# Mutating a nanobody against KaiB

The target is the circadian clock protein KaiB from Pseudomonadota.

Target sequence: MTSDAAVPIPDPGRYKLCLFVTGSTPRSARAIENMQKICDENLHGRYDLEIIDVYENPEATRDLQIIATPTLVKILPEPLRRIIGDLSDKERVLAGLNLAPVGAAHNRSK

Starting nanobody, numbered sequentially rather than by an antibody scheme: QVQLVESGGGLVQAEGSLRLSCLVSGDVGIIFYMGWYRQAPGKQREFVARIFGDGGTEYADSVRGRFTISKDNSKKTLYLQMGSLQPEDTAVYYCRLVSFESYWGQGTQVTVSS

Modelled complex:
């Protein structure tokens, strides 16, 4: 099977993101808040973020029994990437999303 | 085990039309999107069109306005309606399904004669 790495990224300025959470817990709320802040500060409207509660999606629940929550999935640009955890480490999240680090990296020094 | 089976390829004259189908079998779980890609001889595989779970679509600039992607969830089938075909559309067309894993069909040949 051909590697997915051969498909070029068509538009690096637009992101489609999905955040999987488990119920209405403080950890879920924190992940949502963290991701919304990261998107607002770094993507400036160049994103679509969908929040999926695995309890309310039976297909995801079966598939996600082997996947920890919270989990962020970058669906676009290709390739698909995922970051597990509550997304509290902004620099790690941005690095995992392969985003330009200018705003995030310089803010870390403070 | 997930399988994707394409059909509908063939030989067609320029300005003609074809409809490709991709039947999905097996239990995938969540589907982030499905799409069509193509590879012409001597070229890299390129994106053609994709459709998301919410029905949103994206197209490569080279096919926008001529091709339409759609799906029928009850039949587990992805479609690509190709109109106004040109010789440069000649390629092997591959169906792709993107879940936590990525699945590809075997491809179907589309040949557009001038």
């Amino acid at each position: 099977m051909t590697s997915d790495a051969a498909v070029p990224i068509p538009d690096p300025g637009r992101y489609k993101l999905c955040l999987f959470v488990t119920g209405s817990t403080p950890r879920s709320a924190r992940a949502i808040e963290n991701m919304q802040k990261i998107c607002d500060e770094n993507l400036h409207g160049r994103y679509d973020l969908e929040i999926i509660d695995v309890y309310e999606n039976p297909e995801a629940t079966r598939d996600l029994q082997i996947i920890a929550t919270p989990t962020l999935v970058k669906i676009l640009p290709e390739p698909l990437r995922r970051i597990i955890g509550d997304l509290s480490d902004k620099e790690r999240v941005l690095a995992g999303l392969n985003l330009a680090p200018v705003g995030a990296a310089h803010n870390r020094s403070k | 085990q997930v399988q994707l089976v394409e059909s509908g390829g063939g030989l067609v004259q320029a300005e003609g039309s074809l409809r490709l189908s991709c039947l999905v079998s097996g239990d995938v779980g969540i589907i982030f999107y499905m799409g069509w890609y193509r590879q012409a001889p001597g070229k890299q595989r390129e994106f053609v069109a994709r459709i998301f779970g919410d029905g949103g679509t994206e197209y490569a600039d080279s096919v926008r306005g001529r091709f339409t992607i759609s799906k029928d969830n009850s039949k587990k089938t992805l479609y690509l309606q190709m109109g106004s075909l040109q010789p440069e559309d000649t390629a092997v067309y591959y169906c792709r399904l993107v879940s936590f894993e990525s699945y590809w069909g075997q491809g179907t040949q589309v040949t557009v004669s001038s």

Every structure and outcome here is computed, and none comes from a binding experiment.

## 1. Candidate S102I

The first mutation puts isoleucine in place of the nanobody's Ser102, a CDR3 residue with no steady contact to KaiB. The candidate ranks far worse, so the starting sequence remains the working design. No reliable binding pose emerges. Lost contacts cannot explain this, but a hydrophobic side chain here may disturb the loop's shape.

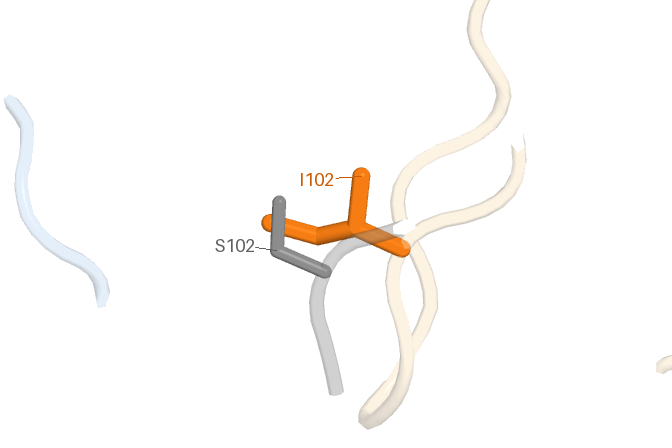
S102I, with the old side chain in gray and the new in orange; KaiB residues, blue in these close-ups, are too distant to appear. Throughout, dashed lines are the polar contacts of just the one model drawn; the text follows the consensus of the predictions, so the two can differ.

## 2. Candidate F32L

In the nanobody's CDR1, Phe32 rests on KaiB's strand residues Phe20, Val73 and Ile75 and its loop residue Leu80. With leucine there, predicted affinity is far lower, and phenylalanine stays. The complex cannot be modelled with confidence. Leucine is also hydrophobic, but probably covers this patch less fully than a flat ring.

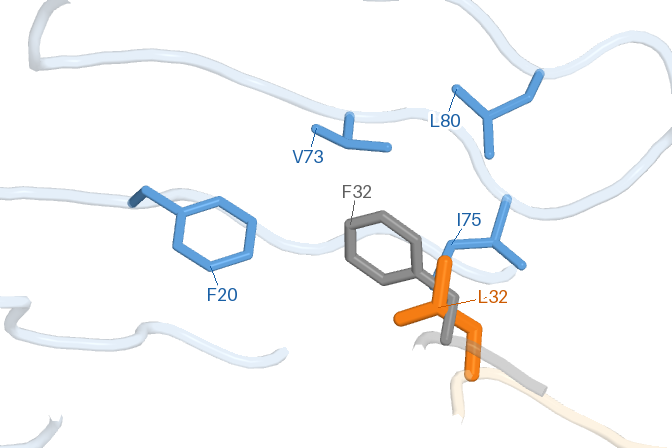
F32L beside KaiB's Phe20, Val73, Ile75 and Leu80.

## 3. Candidate Y33S/R50S

Two nanobody residues become serine: CDR1's Tyr33, which lies against KaiB's Ile75 and Leu76, and CDR2's Arg50, which touches Leu76 and forms a salt bridge with Glu78. The pair ranks far worse and is dropped. Its placement is uncertain. Serine is probably too short to replace either the packing or the charge pairing, though the two losses cannot be separated.

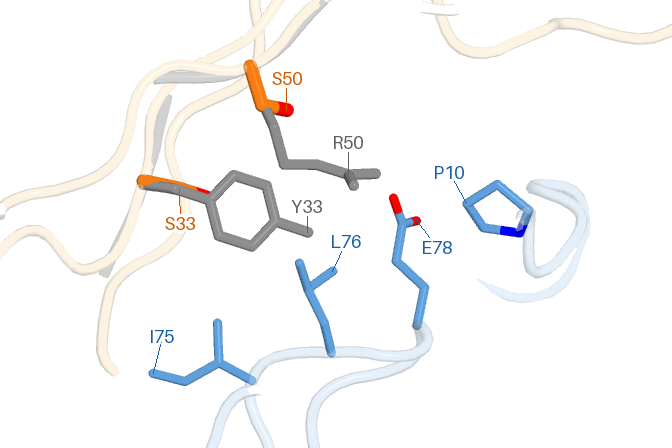
Y33S/R50S laid onto the working design's pose, near KaiB's Ile75, Leu76 and Glu78.

## 4. Candidate Y33V/V98W

Valine replaces the Tyr33 ring that meets KaiB's Ile75 and Leu76, while tryptophan replaces CDR3's Val98, which only grazes KaiB's Leu80. Predicted affinity falls sharply, and neither mutation is kept. No convincing pose is found. A gap at position 33, crowding at 98, or both could be responsible.

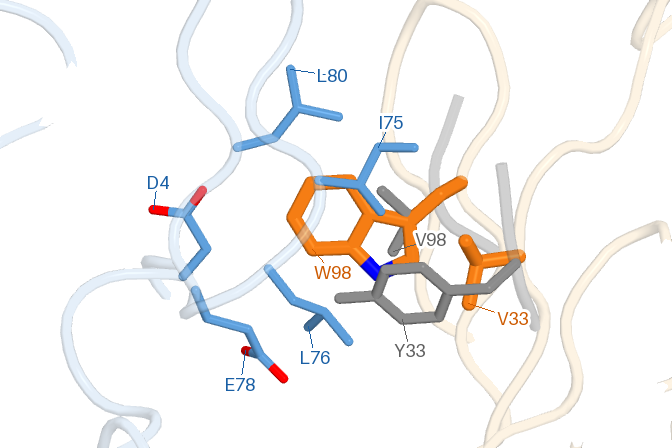
Y33V/V98W overlaid on the working design's pose, with KaiB's Ile75, Leu76, Glu78 and Leu80.

## 5. Candidate I30G

Glycine removes the side chain of Ile30, a CDR1 residue in contact with KaiB's Phe20. This candidate ranks far worse, leaving the working design unchanged. Its binding mode is unresolved. Glycine offers little surface for packing and frees the backbone, which may unsettle the loop that also carries Phe32.

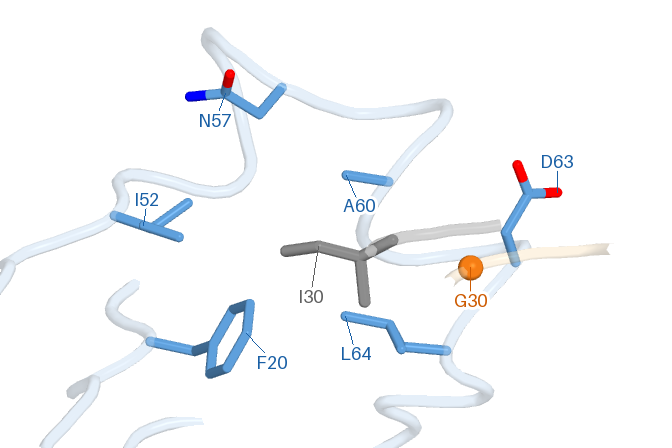
I30G among KaiB's Phe20, Ile52, Ala60 and Asp63.

## 6. Candidate V98W

Here tryptophan alone replaces Val98, which brushes KaiB's Leu80. Predicted affinity is much lower, so valine is retained. The model settles on no dependable pose, perhaps because the large indole ring does not fit. This mutation is damaging by itself, so candidate 4 says little about Y33V.

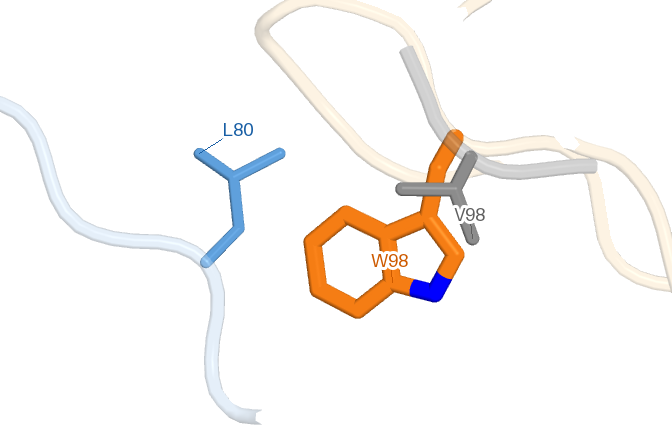
V98W next to KaiB's Leu80.

## 7. Candidate F32M

Methionine takes over from Phe32 on the patch formed by KaiB's Phe20, Val73, Ile75 and Leu80. The candidate ranks worse, though by less than F32L, and is set aside. Its contacts cannot be assigned reliably. A long, flexible side chain may adapt to the patch better than leucine while still falling short of the ring.

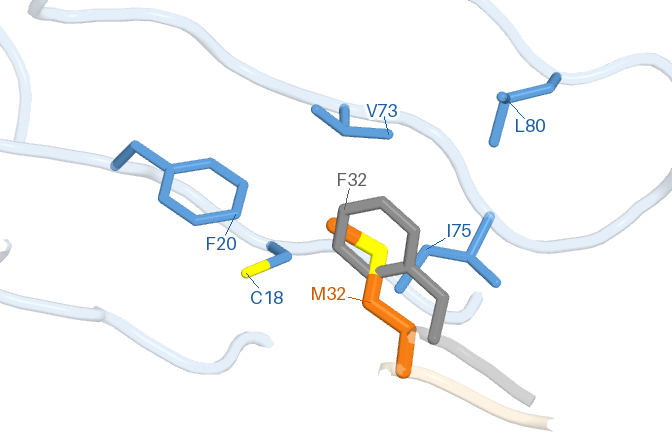
F32M with KaiB's Cys18, Phe20, Val73, Ile75 and Leu80.

## 8. Candidate I30K/F32L

Lysine replaces Ile30 and leucine replaces Phe32, changing two CDR1 residues that share KaiB's Phe20 as a partner. A large drop in predicted affinity rules out the pair. There is no trustworthy pose. A charge may be unwelcome beside this nonpolar surface, but F32L alone is enough to account for the result.

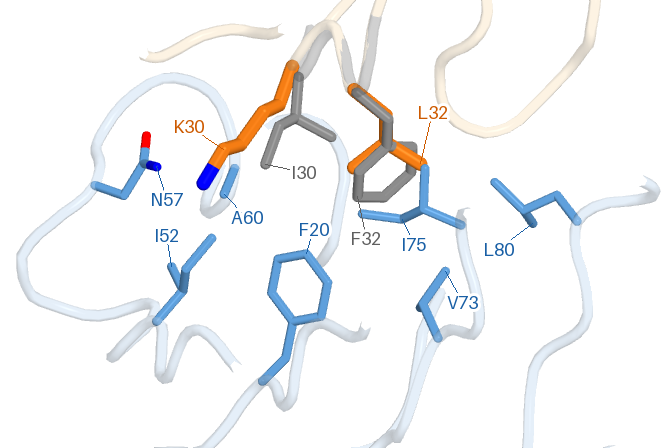
I30K/F32L laid onto the working design's pose, near KaiB's Phe20, Ile52, Val73 and Ile75.

## 9. Candidate F32W/S99N

Tryptophan enlarges the ring at Phe32, over KaiB's hydrophobic patch, and asparagine replaces CDR3's Ser99, which lightly touches KaiB's Asp63 and Leu80. The combination ranks worse and is not adopted. The interface is poorly defined. Tryptophan may be too large for the site, although the asparagine could also contribute.

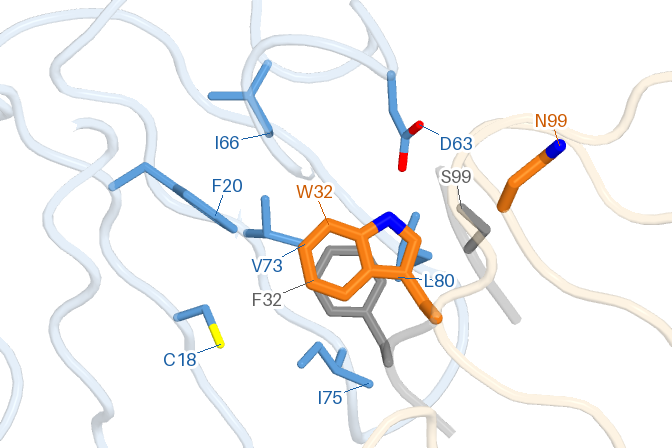
F32W/S99N amid KaiB's Phe20, Asp63, Val73, Ile75 and Leu80.

## 10. Candidate V28N/S102W

CDR1's Val28, which just reaches Asp63 on a KaiB helix, becomes asparagine, and Ser102, with no lasting contact, becomes tryptophan. Predicted affinity is far lower, and both are discarded. The nanobody has no well-supported placement. The original contacts explain little; the result echoes S102I, but V28N is not tested separately.

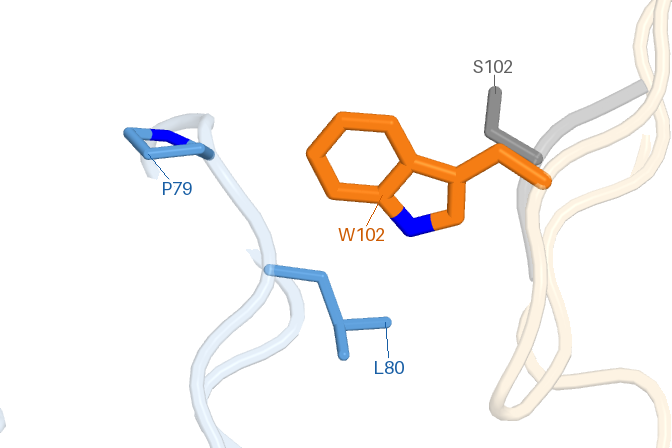
The S102W mutation near KaiB's Pro79 and Leu80.

## 11. Candidate Y33A/R50Y

Alanine removes the Tyr33 ring from KaiB's Ile75 and Leu76, and tyrosine replaces Arg50, a partner of KaiB's Leu76 and Glu78. The candidate ranks far worse, so the working design stands. No credible pose results. A ring at position 50 apparently cannot make up for what is removed, and neutral tyrosine cannot form the salt bridge.

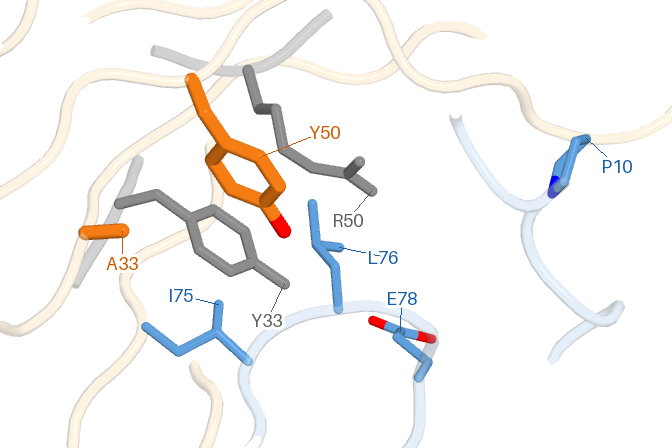
Y33A/R50Y beside KaiB's Ile75, Leu76 and Glu78.

## 12. Candidate F32D

Aspartate replaces Phe32 where it meets KaiB's Phe20, Val73, Ile75 and Leu80. The predicted loss of affinity is large, and Phe32 stays. The pose is again uncertain. Burying a carboxylate among nonpolar side chains would strip away its water without supplying a partner, a likely cost on top of losing the ring.

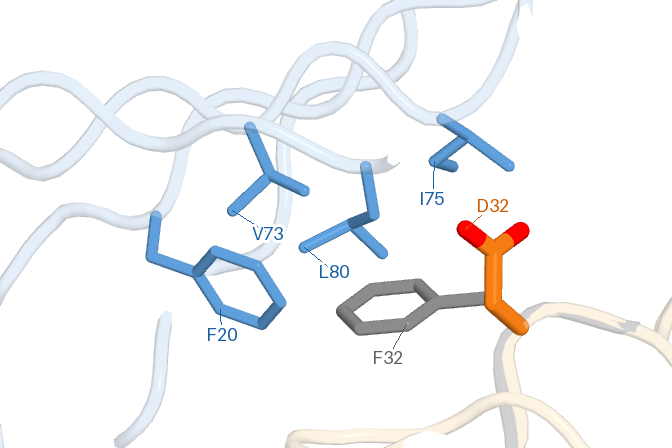
F32D overlaid on the working design's pose, facing KaiB's Phe20, Val73, Ile75 and Leu80.

## 13. Candidate D27E/Y33L

Glutamate lengthens CDR1's Asp27, which skims KaiB's Arg62, and leucine replaces Tyr33 against KaiB's Ile75 and Leu76. Together they rank far worse and are rejected. No firm contacts can be read from the model. Since D27E preserves the charge, losing the ring is the likelier cause, but no candidate changes Tyr33 alone.

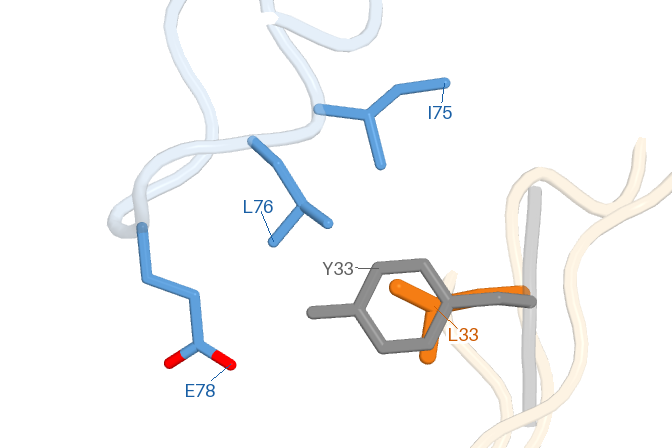
The Y33L mutation with KaiB's Ile75, Leu76 and Glu78.

## 14. Candidate S99M/S102D

In CDR3, methionine replaces Ser99, which grazes KaiB's Asp63 and Leu80, and aspartate replaces Ser102, which has no steady partner. Predicted affinity is higher, and this candidate becomes the working design.

Met99 only brushes KaiB's Arg62 and Leu80, and Asp102 makes no consistent contact. Elsewhere, the nanobody's Phe100 gains packing against KaiB's Val73, while Tyr33 loses its contact with KaiB's Leu76. The benefit may be indirect, through the way CDR3 sits, and neither mutation can be credited alone.

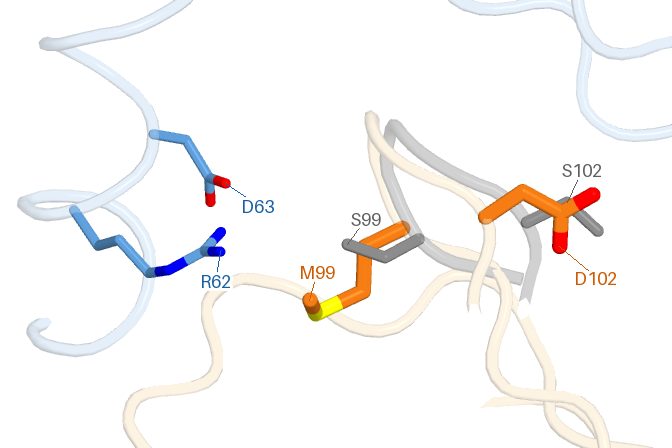
S99M/S102D near KaiB's Arg62 and Asp63.

## 15. Candidate R96N

Arg96 in CDR3 forms a salt bridge with KaiB's Glu78. Changed to asparagine, it gives a candidate that ranks worse than the new working design, so arginine stays. Asn96 has no steady contact with KaiB. It is shorter and uncharged, and the missing salt bridge is the probable reason.

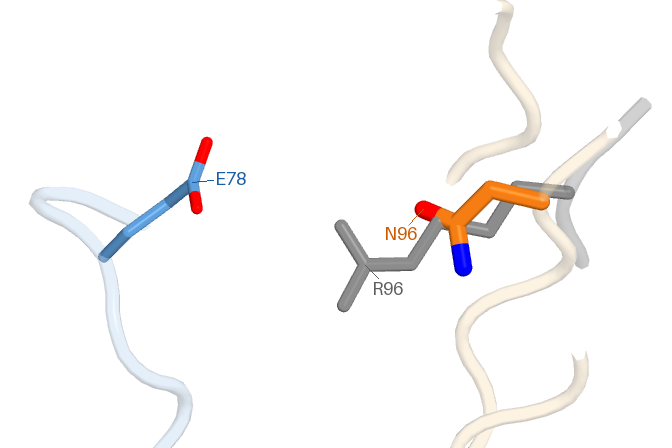
R96N opposite KaiB's Glu78.

## 16. Candidate F100Y

Tyrosine adds a hydroxyl to CDR3's Phe100, which packs against KaiB's Phe20, Asp63, Ile67, Val73 and Arg82 and makes a backbone hydrogen bond to Arg82. The candidate ranks better, and F100Y joins S99M/S102D in the working design.

Tyr100 keeps the hydrogen bond and the packing with Ile67, Val73 and Arg82, but leaves Phe20 and Asp63. The nanobody's Tyr33, Tyr37 and Val98 gain packing against KaiB's Leu76, Glu78 and Leu80, respectively, while Ile30 loses KaiB's Phe20 and Phe32 loses Leu80. No new hydrogen bond appears for the hydroxyl, so the gain may come from a resettling of the whole interface.

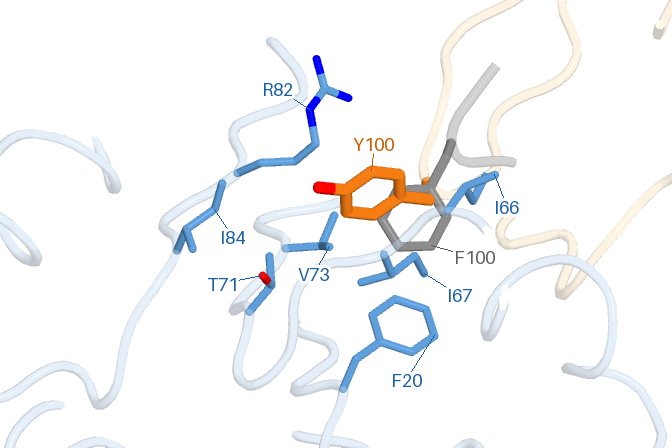
F100Y among KaiB's Phe20, Ile66, Ile67, Thr71, Val73 and Arg82.

## 17. Candidate I30V

The nanobody's Ile30 now lies against KaiB's Ile52, Glu59 and Ala60, with a backbone hydrogen bond to Asp63. Shortening it to valine leaves predicted affinity about the same, and the working design keeps isoleucine. Val30 reproduces all these contacts. A branched hydrophobic side chain seems to be enough, with isoleucine's extra carbon adding little.

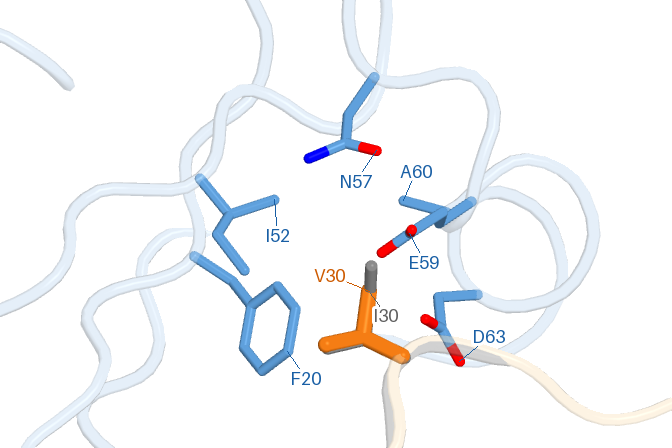
I30V with KaiB's Ile52, Glu59, Ala60 and Asp63.

## 18. Candidate R50L/V98I

Leucine replaces Arg50, which touches KaiB's Leu76 and pairs with Glu78, and isoleucine replaces Val98, now packed against KaiB's Leu80. This pair ranks far worse and is not carried forward. The model yields no secure pose. Losing the salt bridge is a plausible cause, though extra bulk at position 98 may also matter.

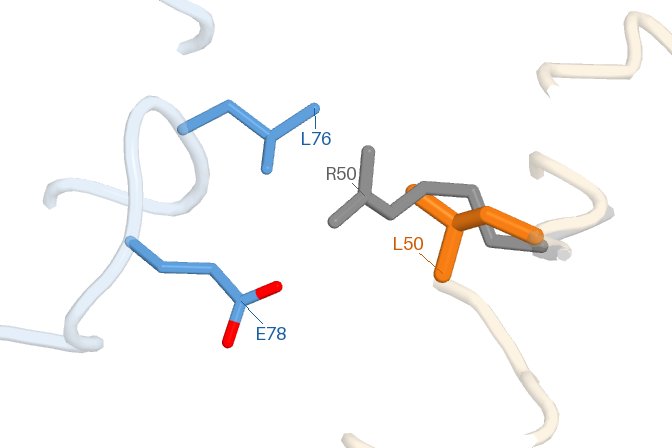
The R50L mutation laid onto the working design's pose, beside KaiB's Leu76 and Glu78.

## 19. Candidate I30S

Serine replaces Ile30, which packs against KaiB's Ile52, Glu59 and Ala60 and bonds through its backbone to Asp63. Predicted affinity is lower, so isoleucine remains.

Ser30 trades those contacts for a hydrogen bond to KaiB's Asn57. The nanobody's Tyr100 gains packing against KaiB's Ile66, but Tyr103 loses a hydrogen bond to KaiB's Arg62. The new contacts apparently do not repay the losses; with the glycine and valine results, this suggests that position 30 needs some nonpolar bulk.

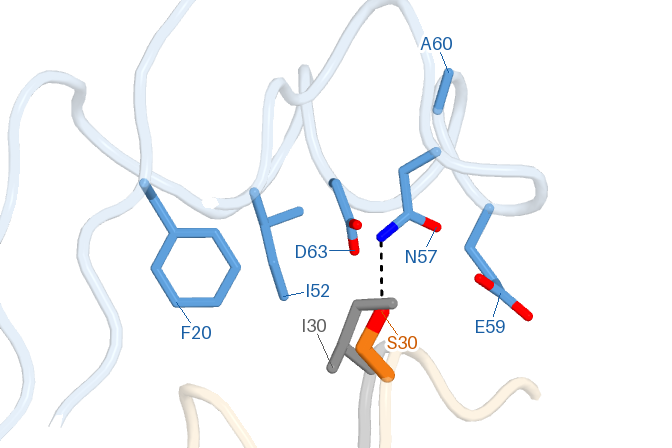
I30S near KaiB's Ile52, Asn57, Glu59, Ala60 and Asp63.

## The resulting design

The best design is candidate 16, carrying S99M/F100Y/S102D. It ranks far better than the starting nanobody, and its interface is predicted with confidence.

Final sequence: QVQLVESGGGLVQAEGSLRLSCLVSGDVGIIFYMGWYRQAPGKQREFVARIFGDGGTEYADSVRGRFTISKDNSKKTLYLQMGSLQPEDTAVYYCRLVMYEDYWGQGTQVTVSS

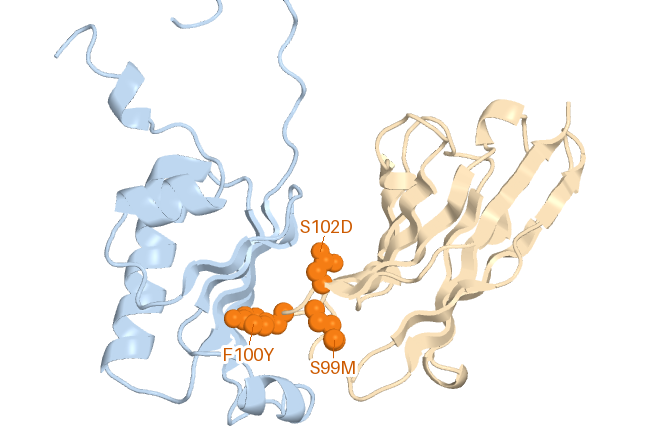
The whole complex, with KaiB in pale blue, the nanobody in pale orange and the side chains that differ from the start as orange spheres.

## What KaiB wants from a binder

The predictions favor aromatic rings over KaiB's hydrophobic strands. The nanobody's Phe32 covers KaiB's Cys18, Phe20, Val73 and Ile75, and no replacement tried matches it. Tyrosine is preferred to phenylalanine at position 100, against KaiB's Ile67, Val73 and Arg82. Tyr33, on KaiB's Ile75 and Leu76, also appears worth keeping, although it is only changed in pairs. At position 30, isoleucine or valine is favored.

Around KaiB's Glu78, the predictions favor positive charge from Arg50 and Arg96, with the cleaner evidence for Arg96. The framework residue Tyr37 adds a hydrogen bond there. The nanobody's Asp27, Glu101 and Tyr103 meet KaiB's Arg62, and Phe52 rests on KaiB's Lys16 and Leu76, but none of these is tested alone.

In CDR3, compact Val98 and the pairing of Met99 with Asp102 are favored. The changes to avoid, on these predictions, are glycine or serine at 30, a smaller or charged residue at 32, tryptophan at 98, a bulky hydrophobic residue at 102, and removal of either arginine that pairs with KaiB's Glu78.